# Nanobody design against an ATPase from Bacteroidota

Target, an ATPase from Bacteroidota (possibly a single domain of it): MIRSTPLALYNFLTTATGLSQWFAEDVDNEENTFYFTWGKQTDIAEMISTEDDDFIRYRWDYQDEDEYFEFRIEKGDITDDTVLFITDIVDEGDVESQKQLWDAQIKSLSKRIGAA

Starting nanobody, numbered sequentially along the chain: QVQLVESGGGSVQAGGSLRLSCAASGSVSGITWMGWYRQAPGKQRELVAAIFSDGSTKYADFVKGRFTISRDNAKNTVYLQMNSLKPEDTAVYYCKARLLLVGEVIFLVAYWGQGTQVTVSS

Predicted starting complex, target first:
Amino acid sequence: MIRSTPLALYNFLTTATGLSQWFAEDVDNEENTFYFTWGKQTDIAEMISTEDDDFIRYRWDYQDEDEYFEFRIEKGDITDDTVLFITDIVDEGDVESQKQLWDAQIKSLSKRIGAA
Amino acid sequence: QVQLVESGGGSVQAGGSLRLSCAASGSVSGITWMGWYRQAPGKQRELVAAIFSDGSTKYADFVKGRFTISRDNAKNTVYLQMNSLKPEDTAVYYCKARLLLVGEVIFLVAYWGQGTQVTVSS
Repeated sequence: MIRSTPLALYNFLTTATGLSQWFAEDVDNEENTFYFTWGKQTDIAEMISTEDDDFIRYRWDYQDEDEYFEFRIEKGDITDDTVLFITDIVDEGDVESQKQLWDAQIKSLSKRIGAA
Repeated sequence: QVQLVESGGGSVQAGGSLRLSCAASGSVSGITWMGWYRQAPGKQRELVAAIFSDGSTKYADFVKGRFTISRDNAKNTVYLQMNSLKPEDTAVYYCKARLLLVGEVIFLVAYWGQGTQVTVSS
């Protein structure tokens, strides 16, 4: 659960500047094509779905046409807090490694947002 | 754990029909999506058709109404009826299933079958 406004969170999920604060060490984009860099490795993803303040999908260039990872933003029922849901499509052998990576990235995102 | 077993592949002349089957076993209650992919020699693997748990379906543009995906929930089996087959349909066809795993991150875990060869001769 992330404590932030939907718009602030949306910017962290959809802009090169925002994503570079938590998701990757460096991020650039050309329209919907995003370049994510860790160390010397750069991975390319396409932003394939977006709704303002709702959900955003990305697909790595090596993924099949119906694969993606997704961020969905919702408001909490009682507190009006912003809630981030993450959905990821992974092969069975990669589940634990992807879980550990997301845990680290989510922790980083919370740190960038969560004091405010 | 989910195991997927394909059957129904083979050789057929152009204009013919084949029906592929994919039987799922194991922890099948969490399956939210099943589909068929194909891969021809030297080409990337591509989605052919998919069926969601709510019964809705999606087809690749190249299908053009020739193929139909369906599901028998009692048998945990998905079918691909392929009609009006063309030589361009020659490929290995793979069954894929997505299992929902709920946690702090929602994972859709992909399981693949071994593939079945479809050969369409002119």

All structures and binding outcomes here were computed by a structure prediction model, and none was measured in an assay.

## CDR3 along the target's strand

The first candidate combined E104D+L108H+Y111D, and its predicted affinity fell below that of the starting design. All three positions lay in CDR3. The binder's Glu104 had sat near the like-charged target Asp103, and its Tyr111 against target Glu92. Its Leu108 had covered target Thr87 and Ile89 while making backbone hydrogen bonds with Asp88 and Val90.

The model could not place the variant reliably. The mutations kept one acid near Asp103, added another beside Glu92 and made a hydrophobic contact more polar, so any of them could have been responsible. The starting design remained the incumbent.

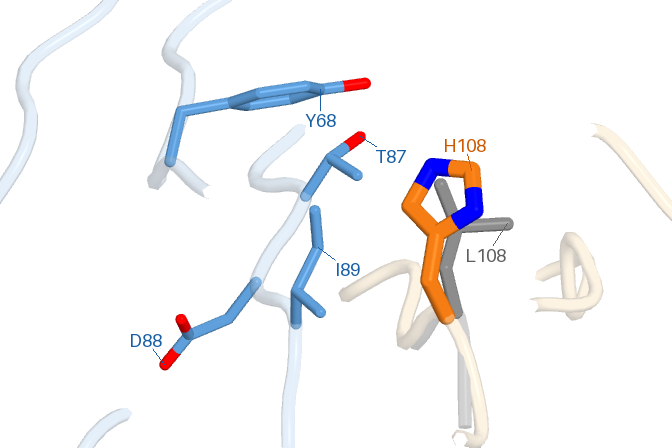
L108H beside target Tyr68, Thr87, Asp88 and Ile89, with the old side chain in gray, the new one in orange and target residues in blue. These views use one predicted model apiece and draw its polar contacts as dashes; the discussion ignores those that don't recur across predictions.

I106V, also in CDR3, weakened the modelled interaction. The binder's Ile106 had hydrogen-bonded through its backbone to target Ile86 and Asp88, as paired strands do, with its side chain on Thr87. Valine suits a strand and offers the same backbone, yet the variant's position was uncertain. The lost methyl group may have mattered for covering Thr87.

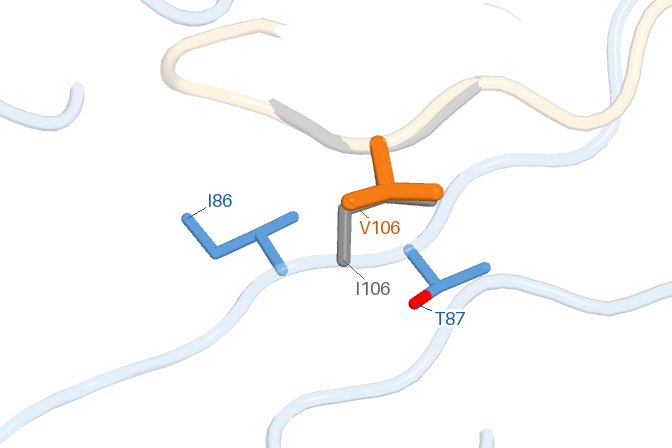
I106V next to target Ile86 and Thr87.

With L108N, the nanobody was less likely to bind, by the model, and no dependable complex emerged. Asparagine is close to leucine in size but ends in a polar amide, probably a poor partner for the hydrocarbon side chain of target Ile89.

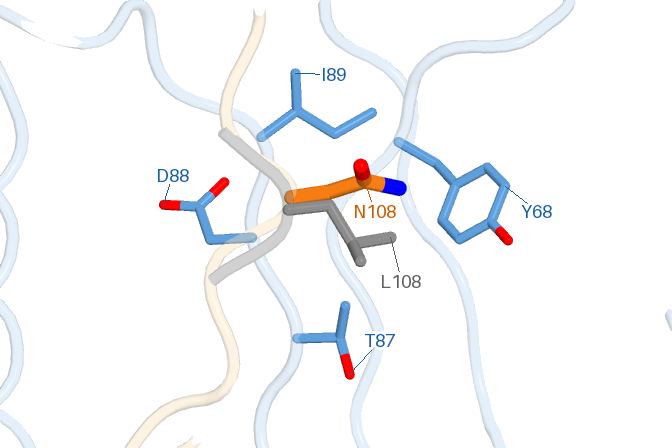
L108N with target Tyr68, Thr87, Asp88 and Ile89.

Predicted affinity also fell with F107H. This CDR3 phenylalanine had lain between the target's strand, at Asp88 and Val90, and its helix, at Gln98, Lys99 and Trp102. The histidine variant had no trustworthy placement, which suggested that a smaller, more polar ring served this groove poorly. The starting design was still the incumbent.

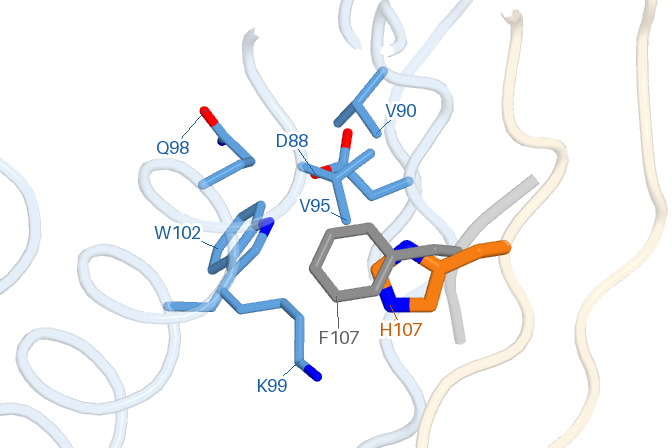
F107H among target Asp88, Val90, Val95, Gln98, Lys99 and Trp102.

## CDR3 and the acidic loop

R98F raised predicted affinity. The binder's Arg98, in CDR3, had formed a salt bridge with target Asp66 and a hydrogen bond to its backbone. Phenylalanine gave these up and instead rested against Asp66 and Ile89, spanning the target's acidic loop and its strand. The binder's Lys96 also gained a salt bridge to target Asp64.

A flat ring reaching Ile89 was apparently worth more than a second positive charge at this loop, though the new Lys96 contact may have contributed. The R98F design became the incumbent.

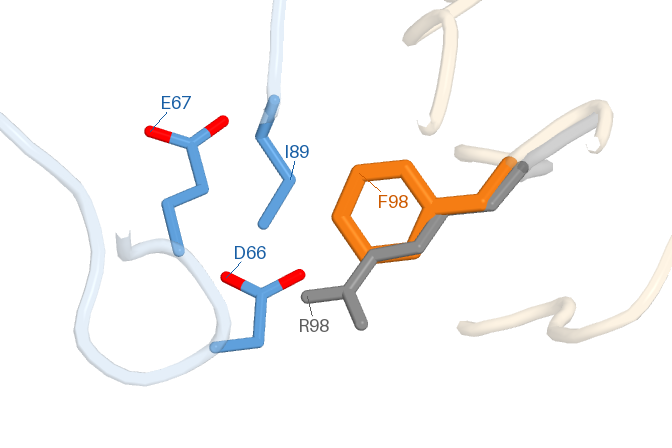
R98F near target Asp66, Glu67 and Ile89.

The modelled interaction became much weaker with A110W. The binder's Ala110, late in CDR3, had made backbone hydrogen bonds with target Val90 and Glu92. With tryptophan there, the model settled on no reliable arrangement. A broad, rigid indole may have been hard to fit where the two backbones ran so close.

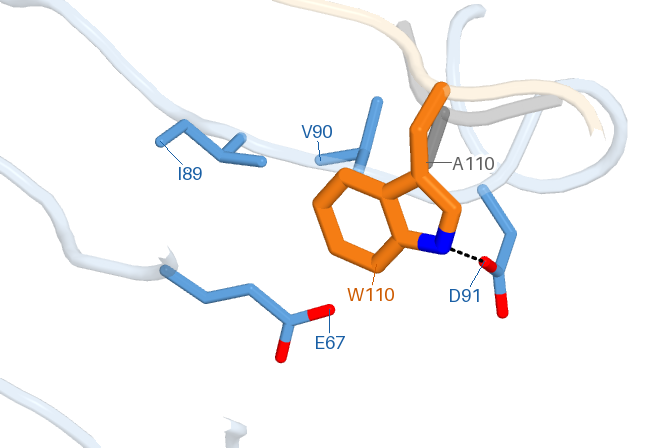
A110W alongside target Glu67, Ile89, Val90 and Asp91.

F107V made binding far less likely, by the model, and left the binder's placement in doubt. Valine is hydrophobic but short, and probably could not reach across the groove from target Val90 to Trp102 as phenylalanine had. Together with the histidine result, this suggested that the site needed both size and nonpolar character.

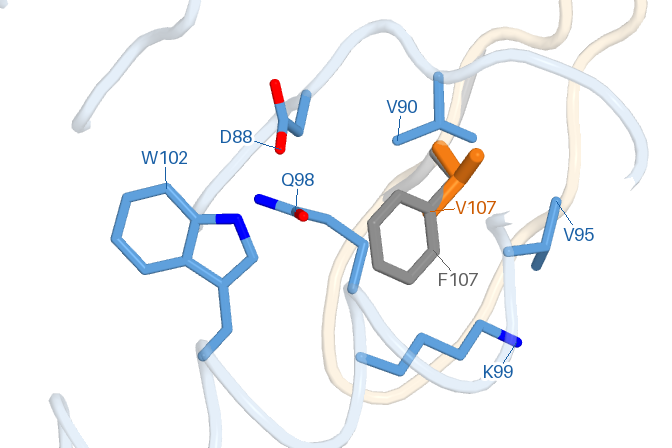
F107V with target Asp88, Val90, Val95, Gln98, Lys99 and Trp102.

For K58G+L108F+V109F, predicted affinity fell sharply. The binder's Lys58, in CDR2, had formed a salt bridge with target Glu65, which glycine cannot make. In CDR3, aromatic rings replaced Leu108, over target Thr87 and Ile89, and Val109, against target Glu92 and Val95. No credible complex was obtained, and the lost charge could not be separated from the added bulk.

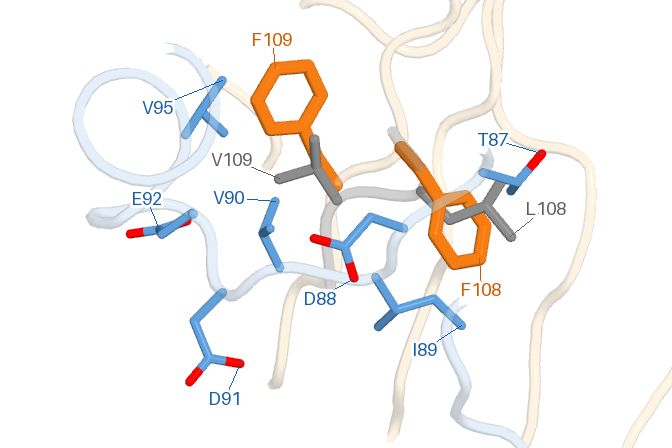
L108F+V109F laid onto the earlier design's pose, with target Thr87, Ile89, Val90, Glu92 and Val95 among the residues drawn.

A much weaker modelled interaction followed K96W. The binder's Lys96, at the base of CDR3, had formed salt bridges with target Asp64, Asp66 and Glu67. Tryptophan put a bulky neutral ring at that cluster of acids, and the model could no longer position the nanobody with confidence. Unlike the charge at position 98, this one appeared to be needed. The R98F design stayed the incumbent.

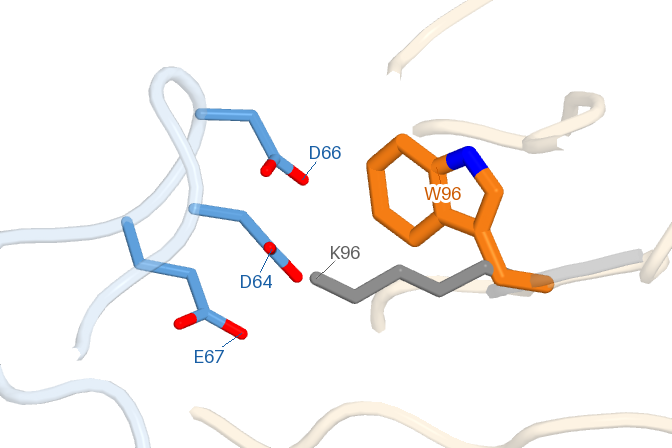
K96W laid onto the earlier design's pose, facing target Asp64, Asp66 and Glu67.

## CDR3 against the strand and helix

L108W lowered predicted affinity by a wide margin. Tryptophan offered far more surface than leucine to target Thr87 and Ile89, but the variant had no well-defined binding mode. With the asparagine result, this hinted that the site preferred a moderately sized aliphatic side chain.

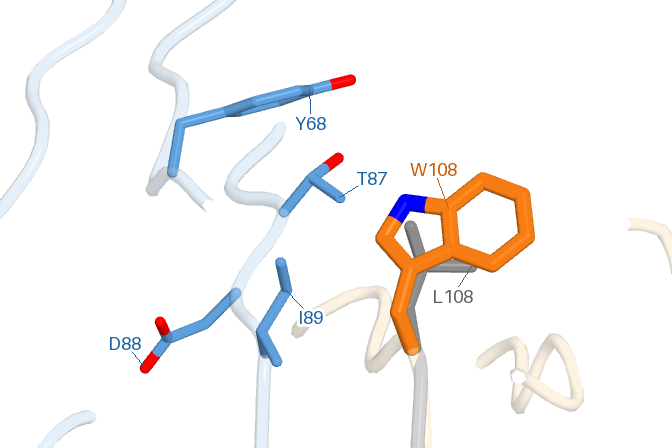
L108W beside target Tyr68, Thr87, Asp88 and Ile89.

With F107W, the modelled interaction got weaker. The new ring kept phenylalanine's partners on the target's strand and helix and also reached Val95, so the contacts did not explain the decline. Tryptophan did preserve a defined complex where histidine and valine had not, consistent with a groove that favored a large aromatic ring and suited phenylalanine best.

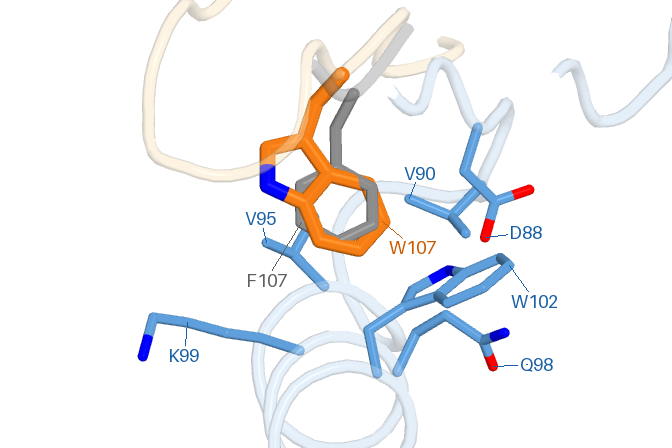
F107W among target Asp88, Val90, Val95, Gln98, Lys99 and Trp102.

The V105A candidate was much less likely to bind, by the model. The binder's Val105, in CDR3, had nestled against target Ile86 and Trp102, a hydrophobic patch shared by strand and helix. Alanine presumably left that patch poorly covered, and no reliable placement was found. None of these mutations was kept.

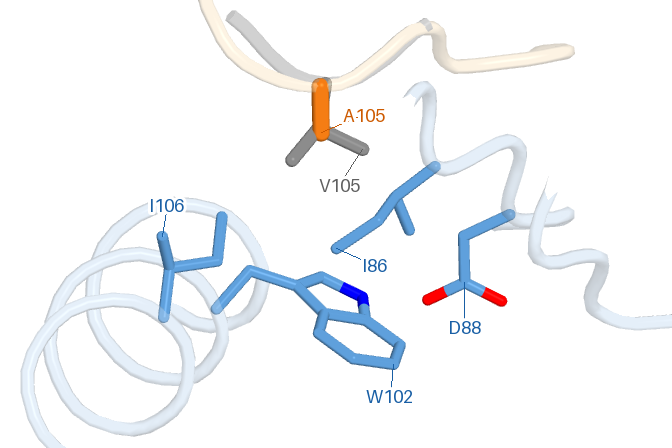
V105A near target Ile86, Asp88, Trp102 and Ile106.

## CDR1 and the flanks of CDR3

Predicted affinity dropped steeply with F98I. The incumbent's Phe98 had lain against target Asp66 and Ile89, whereas the isoleucine variant could not be positioned with certainty. Hydrophobicity alone therefore seemed not to explain the earlier gain. Phenylalanine and arginine both reach farther than the branched isoleucine and both end in a flat group, which may have mattered here.

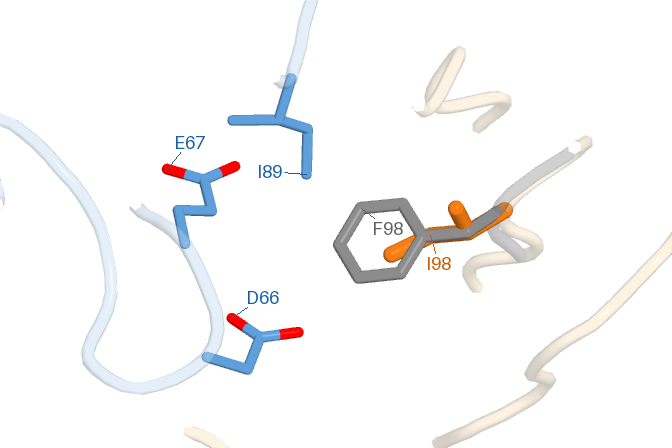
F98I with target Asp66, Glu67 and Ile89.

W33Y strengthened the modelled interaction. The binder's Trp33, in CDR1, had leaned on target Asp66. Tyrosine kept that contact and added a hydrogen bond to the same residue. A phenolic hydroxyl is a good donor to a carboxylate, which plausibly explained the gain. The new incumbent carried W33Y+R98F.

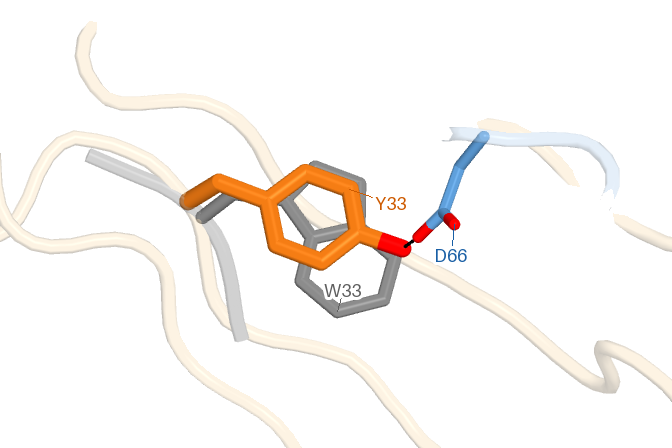
W33Y next to target Asp66.

L101E+V109I+A110I, all in CDR3, produced a large rise in predicted affinity. The binder's Leu101 had only grazed target Val95, while Glu101 formed a salt bridge with Lys99 on the same helix. The binder's Ile109 kept valine's contacts with target Glu92 and Val95. Its Ile110 held the backbone hydrogen bond to Val90 and lost the one to Glu92, but its side chain now lay against target Glu67, Ile89, Val90 and Asp91.

Position 110 thus had room for a branched aliphatic side chain, although tryptophan had fared badly there. The salt bridge and the fuller packing were both plausible contributors, but no variant isolated any of the three mutations. All were carried into the incumbent.

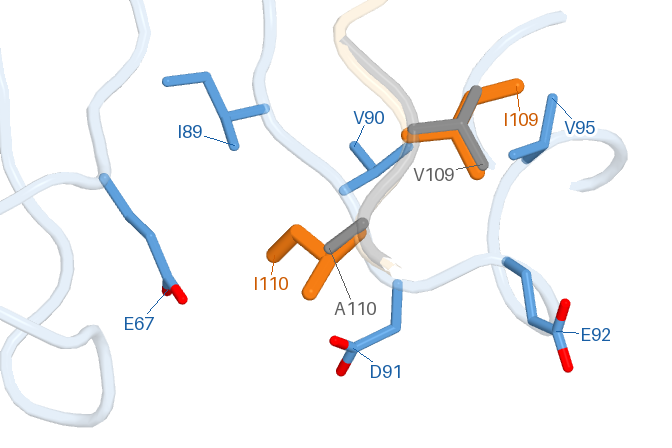
A110I+V109I along target Glu67, Ile89, Val90, Asp91, Glu92 and Val95.

L108W was tried again on this incumbent, and the modelled interaction got weaker. This time the complex stayed well defined, with the binder's Trp108 on target Thr87 and Ile89 and its backbone still bonded to Asp88 and Val90. The unchanged contacts gave no reason for the loss. The stronger surrounding interface may have cushioned the mutation, but leucine was preferred in both backgrounds.

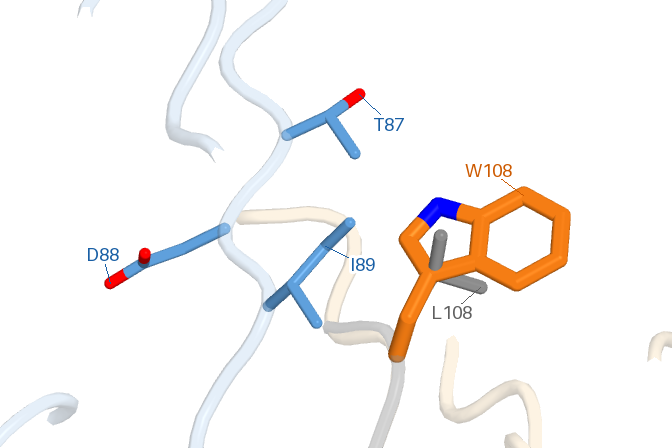
L108W over target Thr87, Asp88 and Ile89.

Y33H+I106W+I110R left the nanobody less likely to bind, by the model. In CDR1, His33 lost tyrosine's hydrogen bond and made only marginal contact with target Asp66. In CDR3, Trp106 kept the backbone pairing and the Thr87 contact and also reached target Phe85. The binder's Arg110 formed salt bridges with target Glu67 and Asp91 and kept its backbone bond to Val90, but no longer packed against Val90 or Asp91.

Elsewhere, the binder's Phe98 gained contact with target Glu67, its framework Leu47 lost contact with Glu65, and its Glu101 lost the salt bridge to Lys99. The new contacts apparently did not offset these losses, though no single mutation could be blamed. The incumbent was retained.

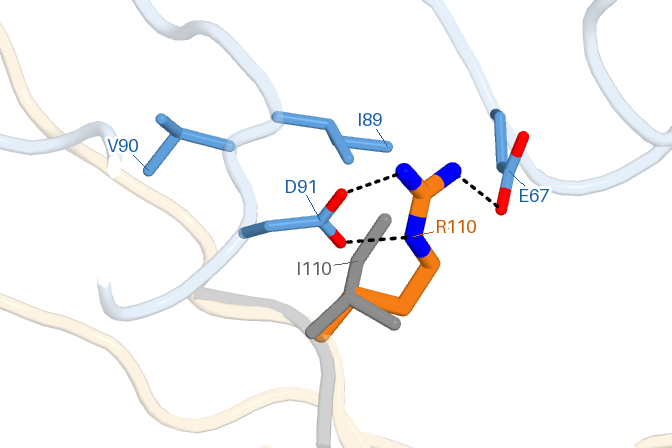
I110R with target Glu67, Ile89, Val90 and Asp91.

With T32V, predicted affinity was essentially unchanged. Neither threonine nor valine at this CDR1 position made lasting contact with the target, so exchanging a hydroxyl for a methyl group had little to act on. The mutation was not carried forward.

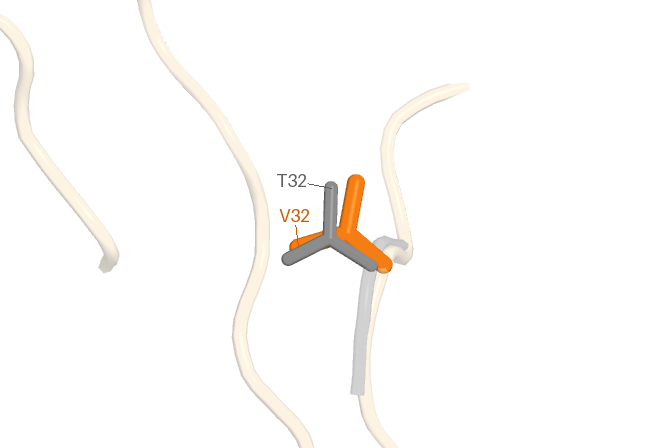
T32V, with no target residue close enough to be drawn.

## The whole interface

The best design overall carried W33Y+R98F+L101E+V109I+A110I. Its predicted affinity was far higher than that of the starting design, and the model was confident in its interface.

Final nanobody: QVQLVESGGGSVQAGGSLRLSCAASGSVSGITYMGWYRQAPGKQRELVAAIFSDGSTKYADFVKGRFTISRDNAKNTVYLQMNSLKPEDTAVYYCKAFLLEVGEVIFLIIYWGQGTQVTVSS

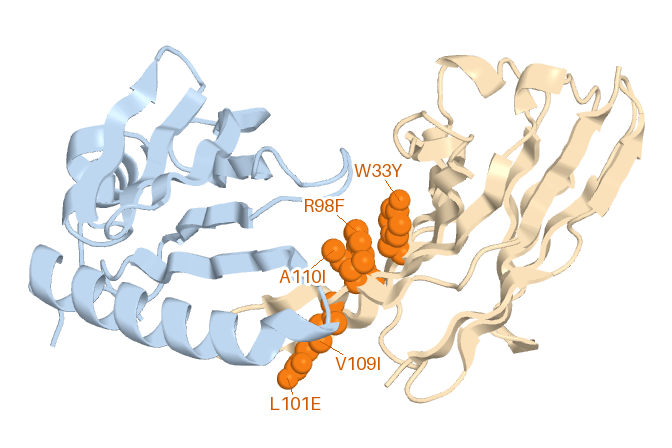
The whole final complex, with the target in pale blue, the binder in pale orange and the side chains that differ from the start as orange spheres.

The predictions favored a CDR3 that paired with the target's strand, with backbone hydrogen bonds from binder positions 106, 108 and 110 to target Ile86, Asp88 and Val90. On one face of that pairing, the binder's Phe107 filled the groove toward the helix, and its Val105 covered target Ile86 and Trp102. On the other, its Ile106 and Leu108 covered target Thr87 and Ile89. The binder's Ile109 and Ile110, with Glu101 opposite target Lys99, were favored as a set.

At the acidic loop, from target Asp64 to Glu67, the predictions favored a mix of charge and aromatic rings. The binder's Lys96 sat among the acids, supported by salt bridges from framework Arg45 and CDR2 Lys58. Tyr33 and framework Tyr37 hydrogen-bonded to target Asp66, and the binder's Phe98 linked that residue to Ile89.

The changes to avoid, by the model, were shrinking binder positions 105, 106 or 107, making 107 or 108 more polar, putting isoleucine at 98, and placing tryptophan at 96, 107, 108 or 110. The repulsion between the binder's Glu104 and target Asp103 remained unresolved, since no candidate removed that charge.